Designing a minibinder against a bacterial DUF302 protein

The target is a bacterial protein containing a DUF302 domain.

Target sequence: MISQEQAIGFSVELDEEFESVKEKVIEALKVEGFGVLTEIDVKATLKKKLDVDFHPYQILGACNPPLAYEALKIAPHVGLLLPCNVIVNQITDDRVNVSFIDPVLMMEVASEPALKGVAEDAKARLLRVMASLEGEVD

Starting binder, a helical design of 66 residues: QNAREIFKYLMKKMREVDEGPASREELEELLRISEQALESGELTPLRRRTVEANIKVLRRKLAELQ

Backbone model:
């Protein structure tokens, strides 16, 4: 059974070091026009706030400004769901999961059909980001 | 090998389409190549999803030129 979190986005797993993956993700986002506006270091935050040991887990708030501008013009309240979050999550010592929110599902939650074009554009760009992380297969 | 090169070409062209206006001819050619890539059966599952998402964008942009 697939968890609800798997249903709200799409992901890839990489056999690479956590910080190297994070750097690749940030660069791949930039190629597709996304800047990282926020970063949340969940491991550090949980250690600081709760004194618990959590694995490396980073939330990146990715924004493509033209798409965000169009979305906010169509539906100002959509800012509750922005920016597009990307997660870098160390699953094991040598495997890292990268997960992206599905912008089309975000539009469905917001019940804003006028966002369809913006959401489809954002999704296509994020899928290209994810595909670039898969590397050269053949 | 050919599938990988076609995929890389399609990604480059989609970024160009995203950055500025494209002619109907350019959009139609890119759509045709994208559909051929899907029919080949040679794309990885992720690359297939990516090309399918690109096609939705291309079809919407073509409709908007009306």
């Amino acid at each position: 059974m697939i968890s609800q979190e798997q249903a709200i986005g799409f992901s890839v797993e990489l056999d690479e070091e956590f910080e190297s993956v994070k750097e690749k993700v940030i660069e791949a986002l930039k190629v597709e026009g996304f800047g990282v506006l926020t970063e949340i270091d969940v491991k550090a935050t949980l250690k600081k706030k709760l004194d618990v040991d959590f694995h490396p887990y980073q939330i990146l708030g990715a924004c493509n400004p033209p798409l965000a501008y169009e979305a906010l013009k169509i539906a100002p309240h959509v800012g509750l769901l922005l920016p597009c979050n990307v997660i870098v999550n160390q699953i094991t010592d040598d495997r890292v999961n990268v997960s992206f929110i599905d912008p089309v599902l975000m539009m469905e939650v917001a019940s804003e059909p006028a966002l369809k074009g913006v959401a489809e554009d954002a999704k296509a760009r994020l899928l290209r980001v994810m595909a670039s992380l898969e590397g050269e297969v053949d | 090998q050919n599938a990988r090169e076609i995929f890389k070409y399609l990604m480059k062209k989609m970024r160009e389409v995203d950055e500025g206006p494209a002619s109907r001819e350019e959009l139609e050619e890119l759509l045709r190549i994208s559909e051929q890539a899907l029919e080949s059966g040679e794309l990885t599952p992720l690359r297939r999803r990516t090309v399918e998402a690109n096609i939705k964008v291309l079809r919407r942009k073509l409709a908007e030129l009306q």

The site centres on the target helix running through G117 to E134, where charged E120, D121, R125, R128 and E134 surround nonpolar A124, L127, M130 and A131. The target's acidic tail, including E136 and D138, and its nearby F10, V12, V31 and E32 extend this surface. The binder meets it with helices 1 and 3.

All structures and binding effects described here are computed predictions, not measurements. Each variant is made from, and compared with, the best design so far, called the reference. Replacements always refer to the binder.

1. Does R49->M compromise recognition of the target? No, predicted recognition is essentially unaffected. R49, on helix 3, lies against target F10 and L127, whereas methionine only grazes L127. That packing appears to contribute little here, and the starting design remains the reference.

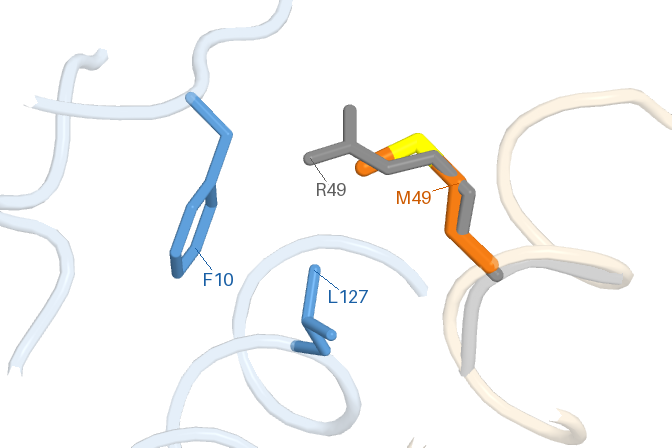
R49->M beside target F10 and L127, with the old side chain gray, the new one orange and target residues blue. Each close-up shows one of several predicted models, with close polar atoms joined by dashes; the text goes by what most predictions agree on, which may be fewer bonds.

2. Suppose M14->F/R15->P/L46->M/A53->D is introduced: what happens to binding? Predicted binding decreases sharply, and the variant is dropped. In the reference, M14 meets target R128, R15 pairs with target E32, L46 rests on target M130, and A53 sits against target A124. The variant cannot be placed reliably, so its contacts are unknown. Proline may disrupt helix 1, and aspartate may fit poorly against a nonpolar spot, but neither is tested alone.

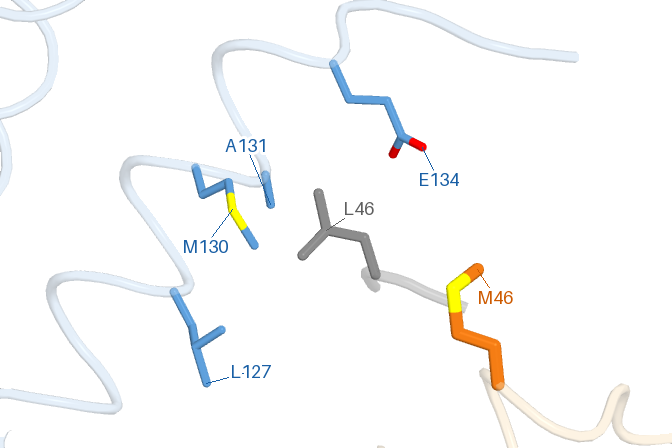
L46->M, overlaid on the reference pose, with target L127, M130, A131 and E134.

3. What is M11->A/R15->Y/R47->L/N54->L likely to do to binding? It is predicted to diminish it greatly, so the reference stands. The replaced side chains normally touch target R128 (M11 and N54), pair with target E32 (R15) and hydrogen bond to the backbone of target G135 (R47). The variant's position is uncertain. Removing so many polar partners together is a plausible cause.

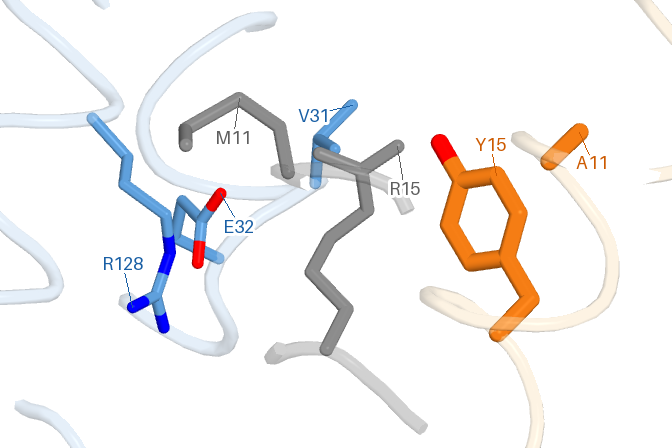
R15->Y and M11->A, overlaid on the reference pose, with target V31, E32 and R128.

4. How does binding shift, if at all, with R4->A/R49->G/R60->M? It hardly shifts in the prediction, and the reference is kept. On helix 1, A4 gives up salt bridges to target E136 and D138. On helix 3, G49 only brushes target L127, while M60 still touches target G117 and E120 but cannot pair with the acids there. Exposed salt bridges often yield little because water competes for the charges, which may explain the tolerance.

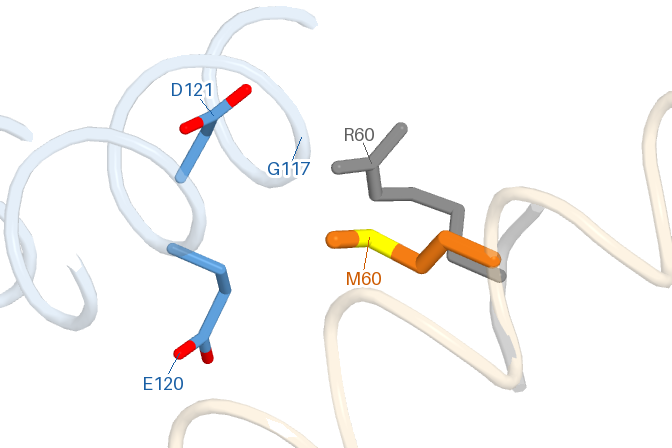
R60->M with target G117, E120 and D121.

5. Does M11->E/R49->H/V57->N compromise recognition? Yes, modelled recognition is severely compromised, and nothing carries forward. E11 still leans on target R128, and H49 keeps target L127 but leaves F10. On helix 3, N57 exchanges valine's packing on target D121 for hydrogen bonds to the backbone of E120 and D121, while binder R60 loses its bridge to D121. The added polar groups may not repay the cost of shedding water, though no single replacement can be blamed.

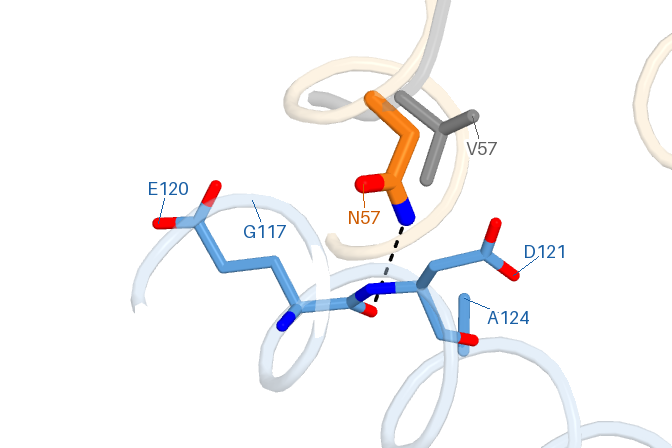
V57->N with target G117, E120, D121 and A124.

6. If L46->F goes in alone, what happens to binding? Computed binding decreases, so leucine stays. Near the start of helix 3, L46 fits against target M130, A131 and E134. Phenylalanine reaches target V12 but leaves A131, and farther along the helix, binder V57 and R60 lose contact with target D121. The bulkier ring may nudge the whole helix out of position.

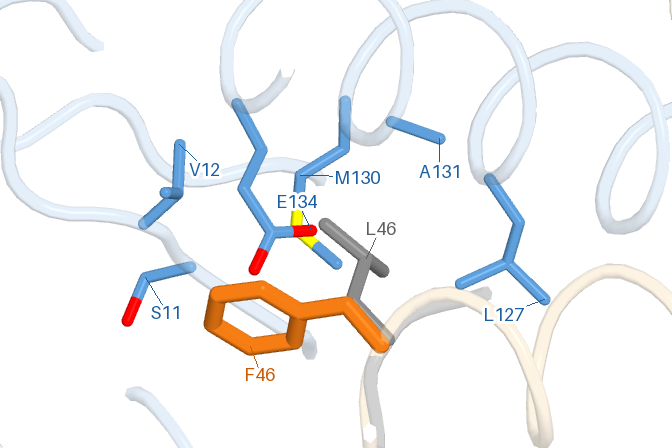
L46->F with target V12, M130, A131 and E134.

7. What is L46->F/V57->A/R60->L likely to do? It is expected to diminish binding greatly, leaving the reference unchanged. Here F46 touches target M130, A131 and E136. A57 makes only glancing contact, and L60 rests on target K116 and E120 without arginine's salt bridges, although binder K61 picks up target D121. Disturbing both ends of helix 3 may compound the cost of the ring.

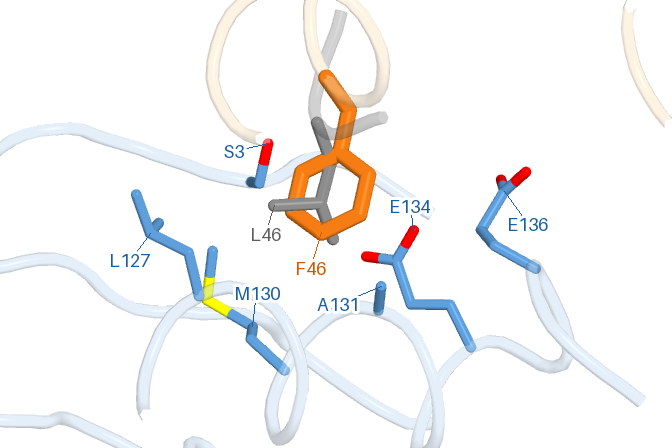
L46->F with target M130, A131, E134 and E136.

8. Can you tell how binding shifts with L46->Y? It shifts far downward in the prediction, and the variant is set aside. Like the lone phenylalanine replacement, tyrosine trades target A131 for V12 while keeping M130 and E134. The contacts do not explain why it fares worse, but together the results suggest that aromatic rings suit this spot poorly.

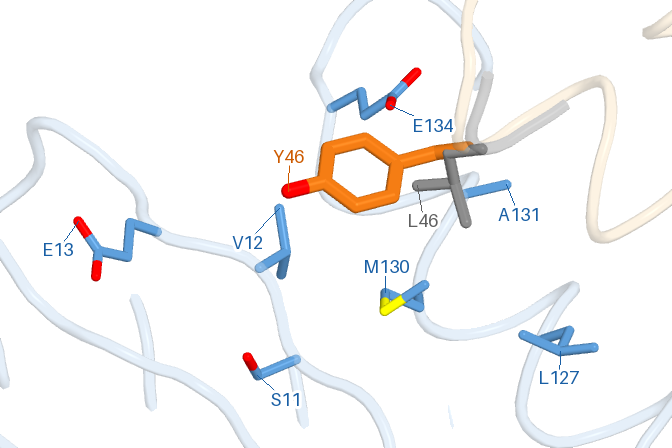
L46->Y with target V12, M130, A131 and E134.

9. Does T50->A compromise recognition? No, predicted recognition improves, and this variant becomes the reference. On helix 3, T50 lies against target L127 and R128 and hydrogen bonds to the L127 backbone. Alanine keeps the packing without the bond. Binder K56 also gains contact with target E120, while binder F7 leaves target A131. A smaller side chain probably lets the helices settle together more comfortably, outweighing the lost bond.

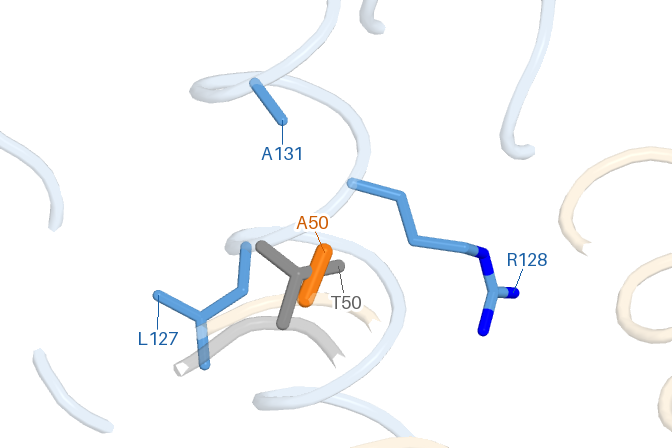
T50->A with target L127, R128 and A131.

10. Suppose P45->Q/L46->A/R49->M/K56->V is introduced along helix 3: what happens? Modelled binding increases, and all four replacements enter the reference. Q45 brushes the target's N-terminus, and A46 keeps target A131 and E134 but releases M130. R49, by now paired with target E5, becomes a methionine lying on target L127 and M130. V56 maintains the contact with target E120. Methionine may cover nonpolar surface that leucine vacates, but the credit belongs to the group.

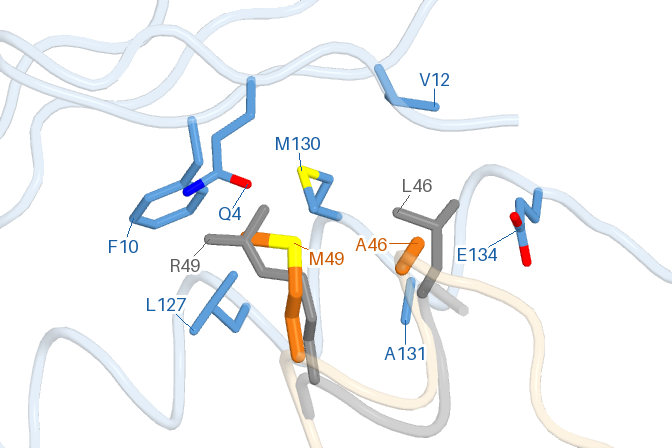
L46->A and R49->M with target L127, M130, A131 and E134.

11. What is K8->H/R47->H/V56->N likely to do to binding? The prediction is that it diminishes it, so the reference holds. There, K8 on helix 1 pairs with target E136, and R47 on helix 3 with target E134 and D138. Histidine, shorter and mostly neutral, keeps none of these bridges, though H47 bonds to the backbone of target A131. N56 loses touch with target E120. Weaker attraction to the acidic tail is a reasonable explanation.

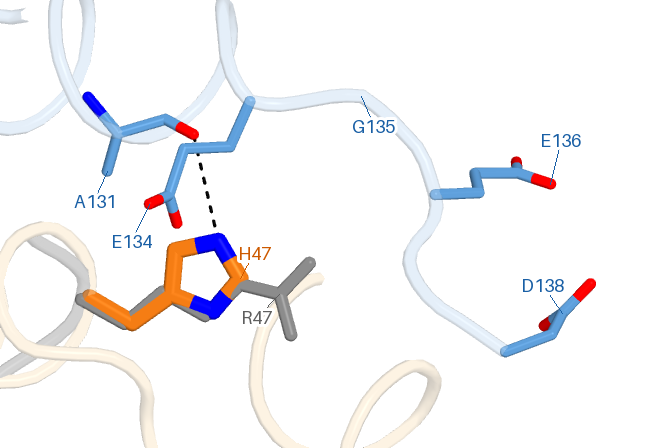
R47->H with target A131, E134, G135 and D138.

12. How does binding shift, if at all, with L27->M? Computed binding does not shift appreciably, and leucine is retained. Position 27 is on helix 2, where neither side chain makes lasting contact with the target, so exchanging similar nonpolar residues presumably leaves the interface alone.

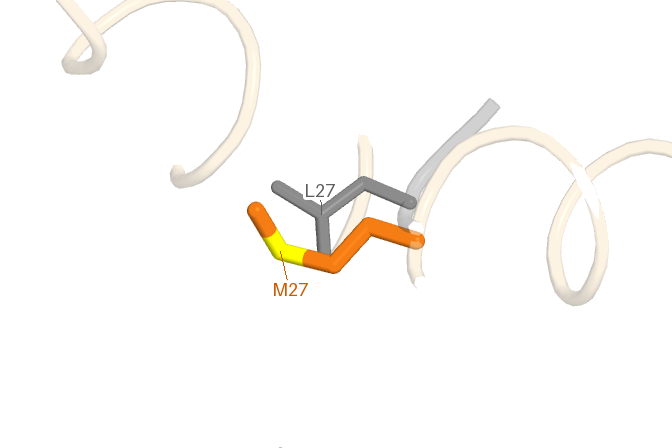
L27->M, with no target residue near enough to draw.

13. Does Q36->R/Q45->P/R47->Q/A50->T compromise recognition? Yes, predicted recognition suffers badly, and the variant is discarded. Position 36, on helix 2, stays clear of the target, and P45 loses the light touch on its N-terminus. Q47 merely grazes target E134, giving up arginine's salt bridges and backbone bond. T50 regains its bond to target L127, but threonine has already proved less favorable than alanine. Positions 47 and 50 are the likeliest contributors.

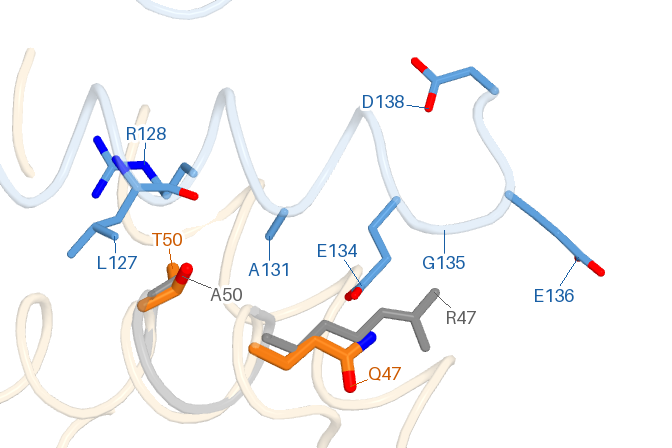
A50->T and R47->Q with target L127, R128, E134, G135 and D138.

14. If N54->D is introduced, what happens to binding? Predicted binding stays about level, and asparagine remains. In the middle of helix 3, a hydrogen bond to target R128 becomes a salt bridge. The extra attraction may be offset by the cost of pulling a charge out of water, especially as binder D18 already pairs with that arginine.

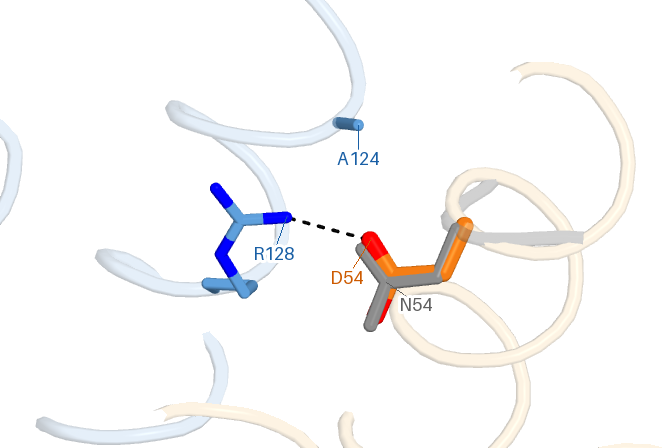
N54->D with target A124 and R128.

15. What is Q1->P/M11->A/R24->E likely to do? It is predicted to enhance binding, making this variant the reference. Position 1 at the N-terminus and position 24 on helix 2 have no stable target contact before or after. On helix 1, A11 only skims target R128, where methionine packs against it. The contacts do not explain the gain; less crowding or altered binder stability or charge could contribute.

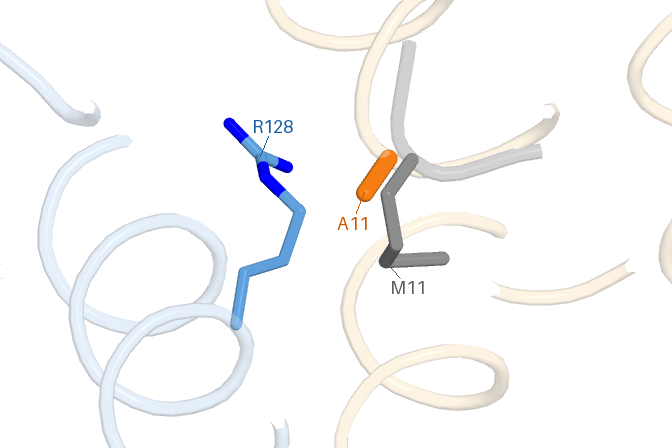
M11->A with target R128.

16. Can you tell how binding shifts with F7->L/K8->L/N54->H? Modelled binding shifts downward, and the reference is kept. L7 retains little of phenylalanine's contact with target A131, and L8 loses the bridge to target E136. H54 still hydrogen bonds to target R128 and also packs against it, but binder M14 and E19 lose target R128 and R125, respectively. This suggests a loosened helix 1, without identifying which replacement is responsible.

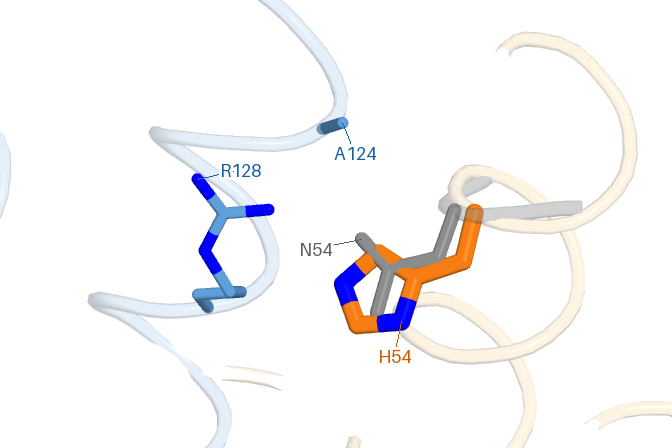
N54->H with target A124 and R128.

17. Does N54->D compromise recognition now that the binder carries A11? No, computed recognition is again about the same, and the replacement is not adopted. The hydrogen bond to target R128 once more becomes a salt bridge, while binder E19 loses its pairing with target R125. Asparagine and aspartate, similar in shape, seem interchangeable here.

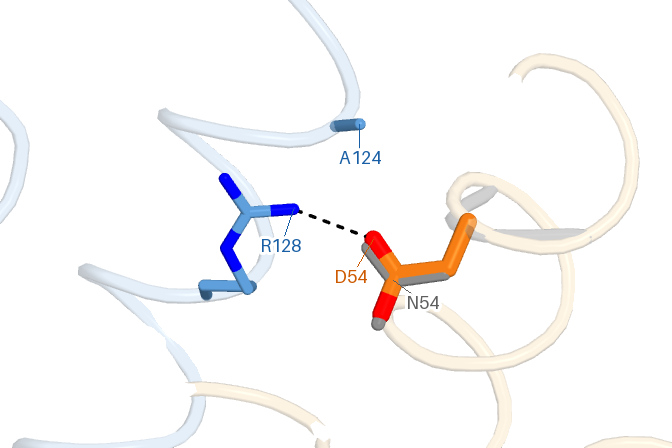
N54->D beside target A124 and R128.

18. Suppose R15->E/A46->V/R60->I is introduced: what happens to binding? Predicted binding decreases steeply, so the reference stands. E15 puts a negative charge beside target E32, where arginine forms a salt bridge. Branched V46 reaches target I2 and M130 but leaves E134. I60 touches target E120 without arginine's polar bonds. Repulsion and crowding could both contribute, but their effects are not separated.

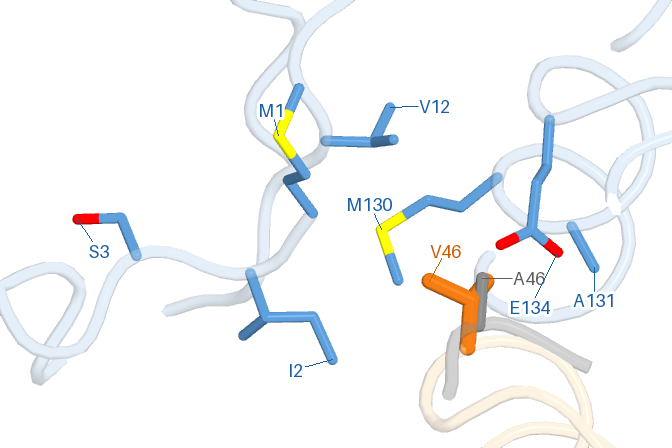
A46->V with target I2, M130, A131 and E134.

The best design overall is variant 15, which carries Q1->P/M11->A/R24->E/P45->Q/L46->A/R49->M/T50->A/K56->V. It is predicted to bind far better than the start, with a confidently modelled interface.

Final sequence: PNAREIFKYLAKKMREVDEGPASEEELEELLRISEQALESGELTQARRMAVEANIVVLRRKLAELQ

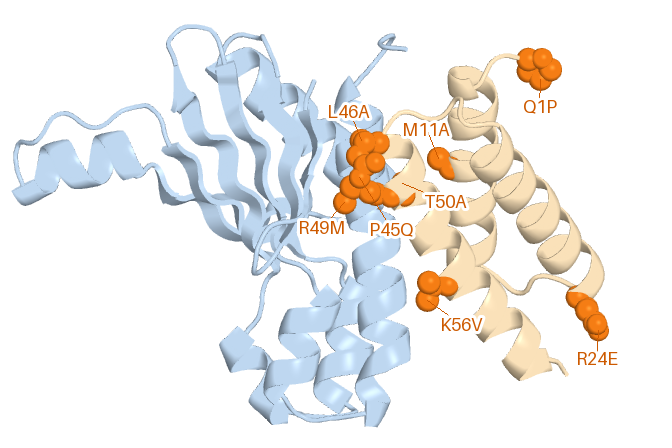
The final complex, with the target pale blue, the binder pale orange and side chains that differ from the start as orange spheres.

For this target, the predictions favor a binder whose helix 3 presents small nonpolar side chains, with A46, A50 and A53 facing target A131, L127 and A124. Alanine at 50 has the most direct support. Binder M49, covering target L127 and M130, and V56, against target E120, are supported only as part of a group with Q45 and A46.

Around this centre, the favored design matches the target's charges. Binder K8 and R47 face the acidic C-terminal region, R15 pairs with target E32, and D18 and E19 meet target R125. Binder F7 covers target A131, and position 54 accepts asparagine or aspartate opposite target R128. Binder R4 and R60 also form salt bridges, though one variant loses them at little predicted cost.

The predictions argue against aromatic rings at binder position 46 and threonine at 50. Less directly, from combined replacements, they discourage proline or an acid at 15 and the loss of positive charge at 8 or 47. At the centre of this site, they favor a compact fit over an extra polar bond.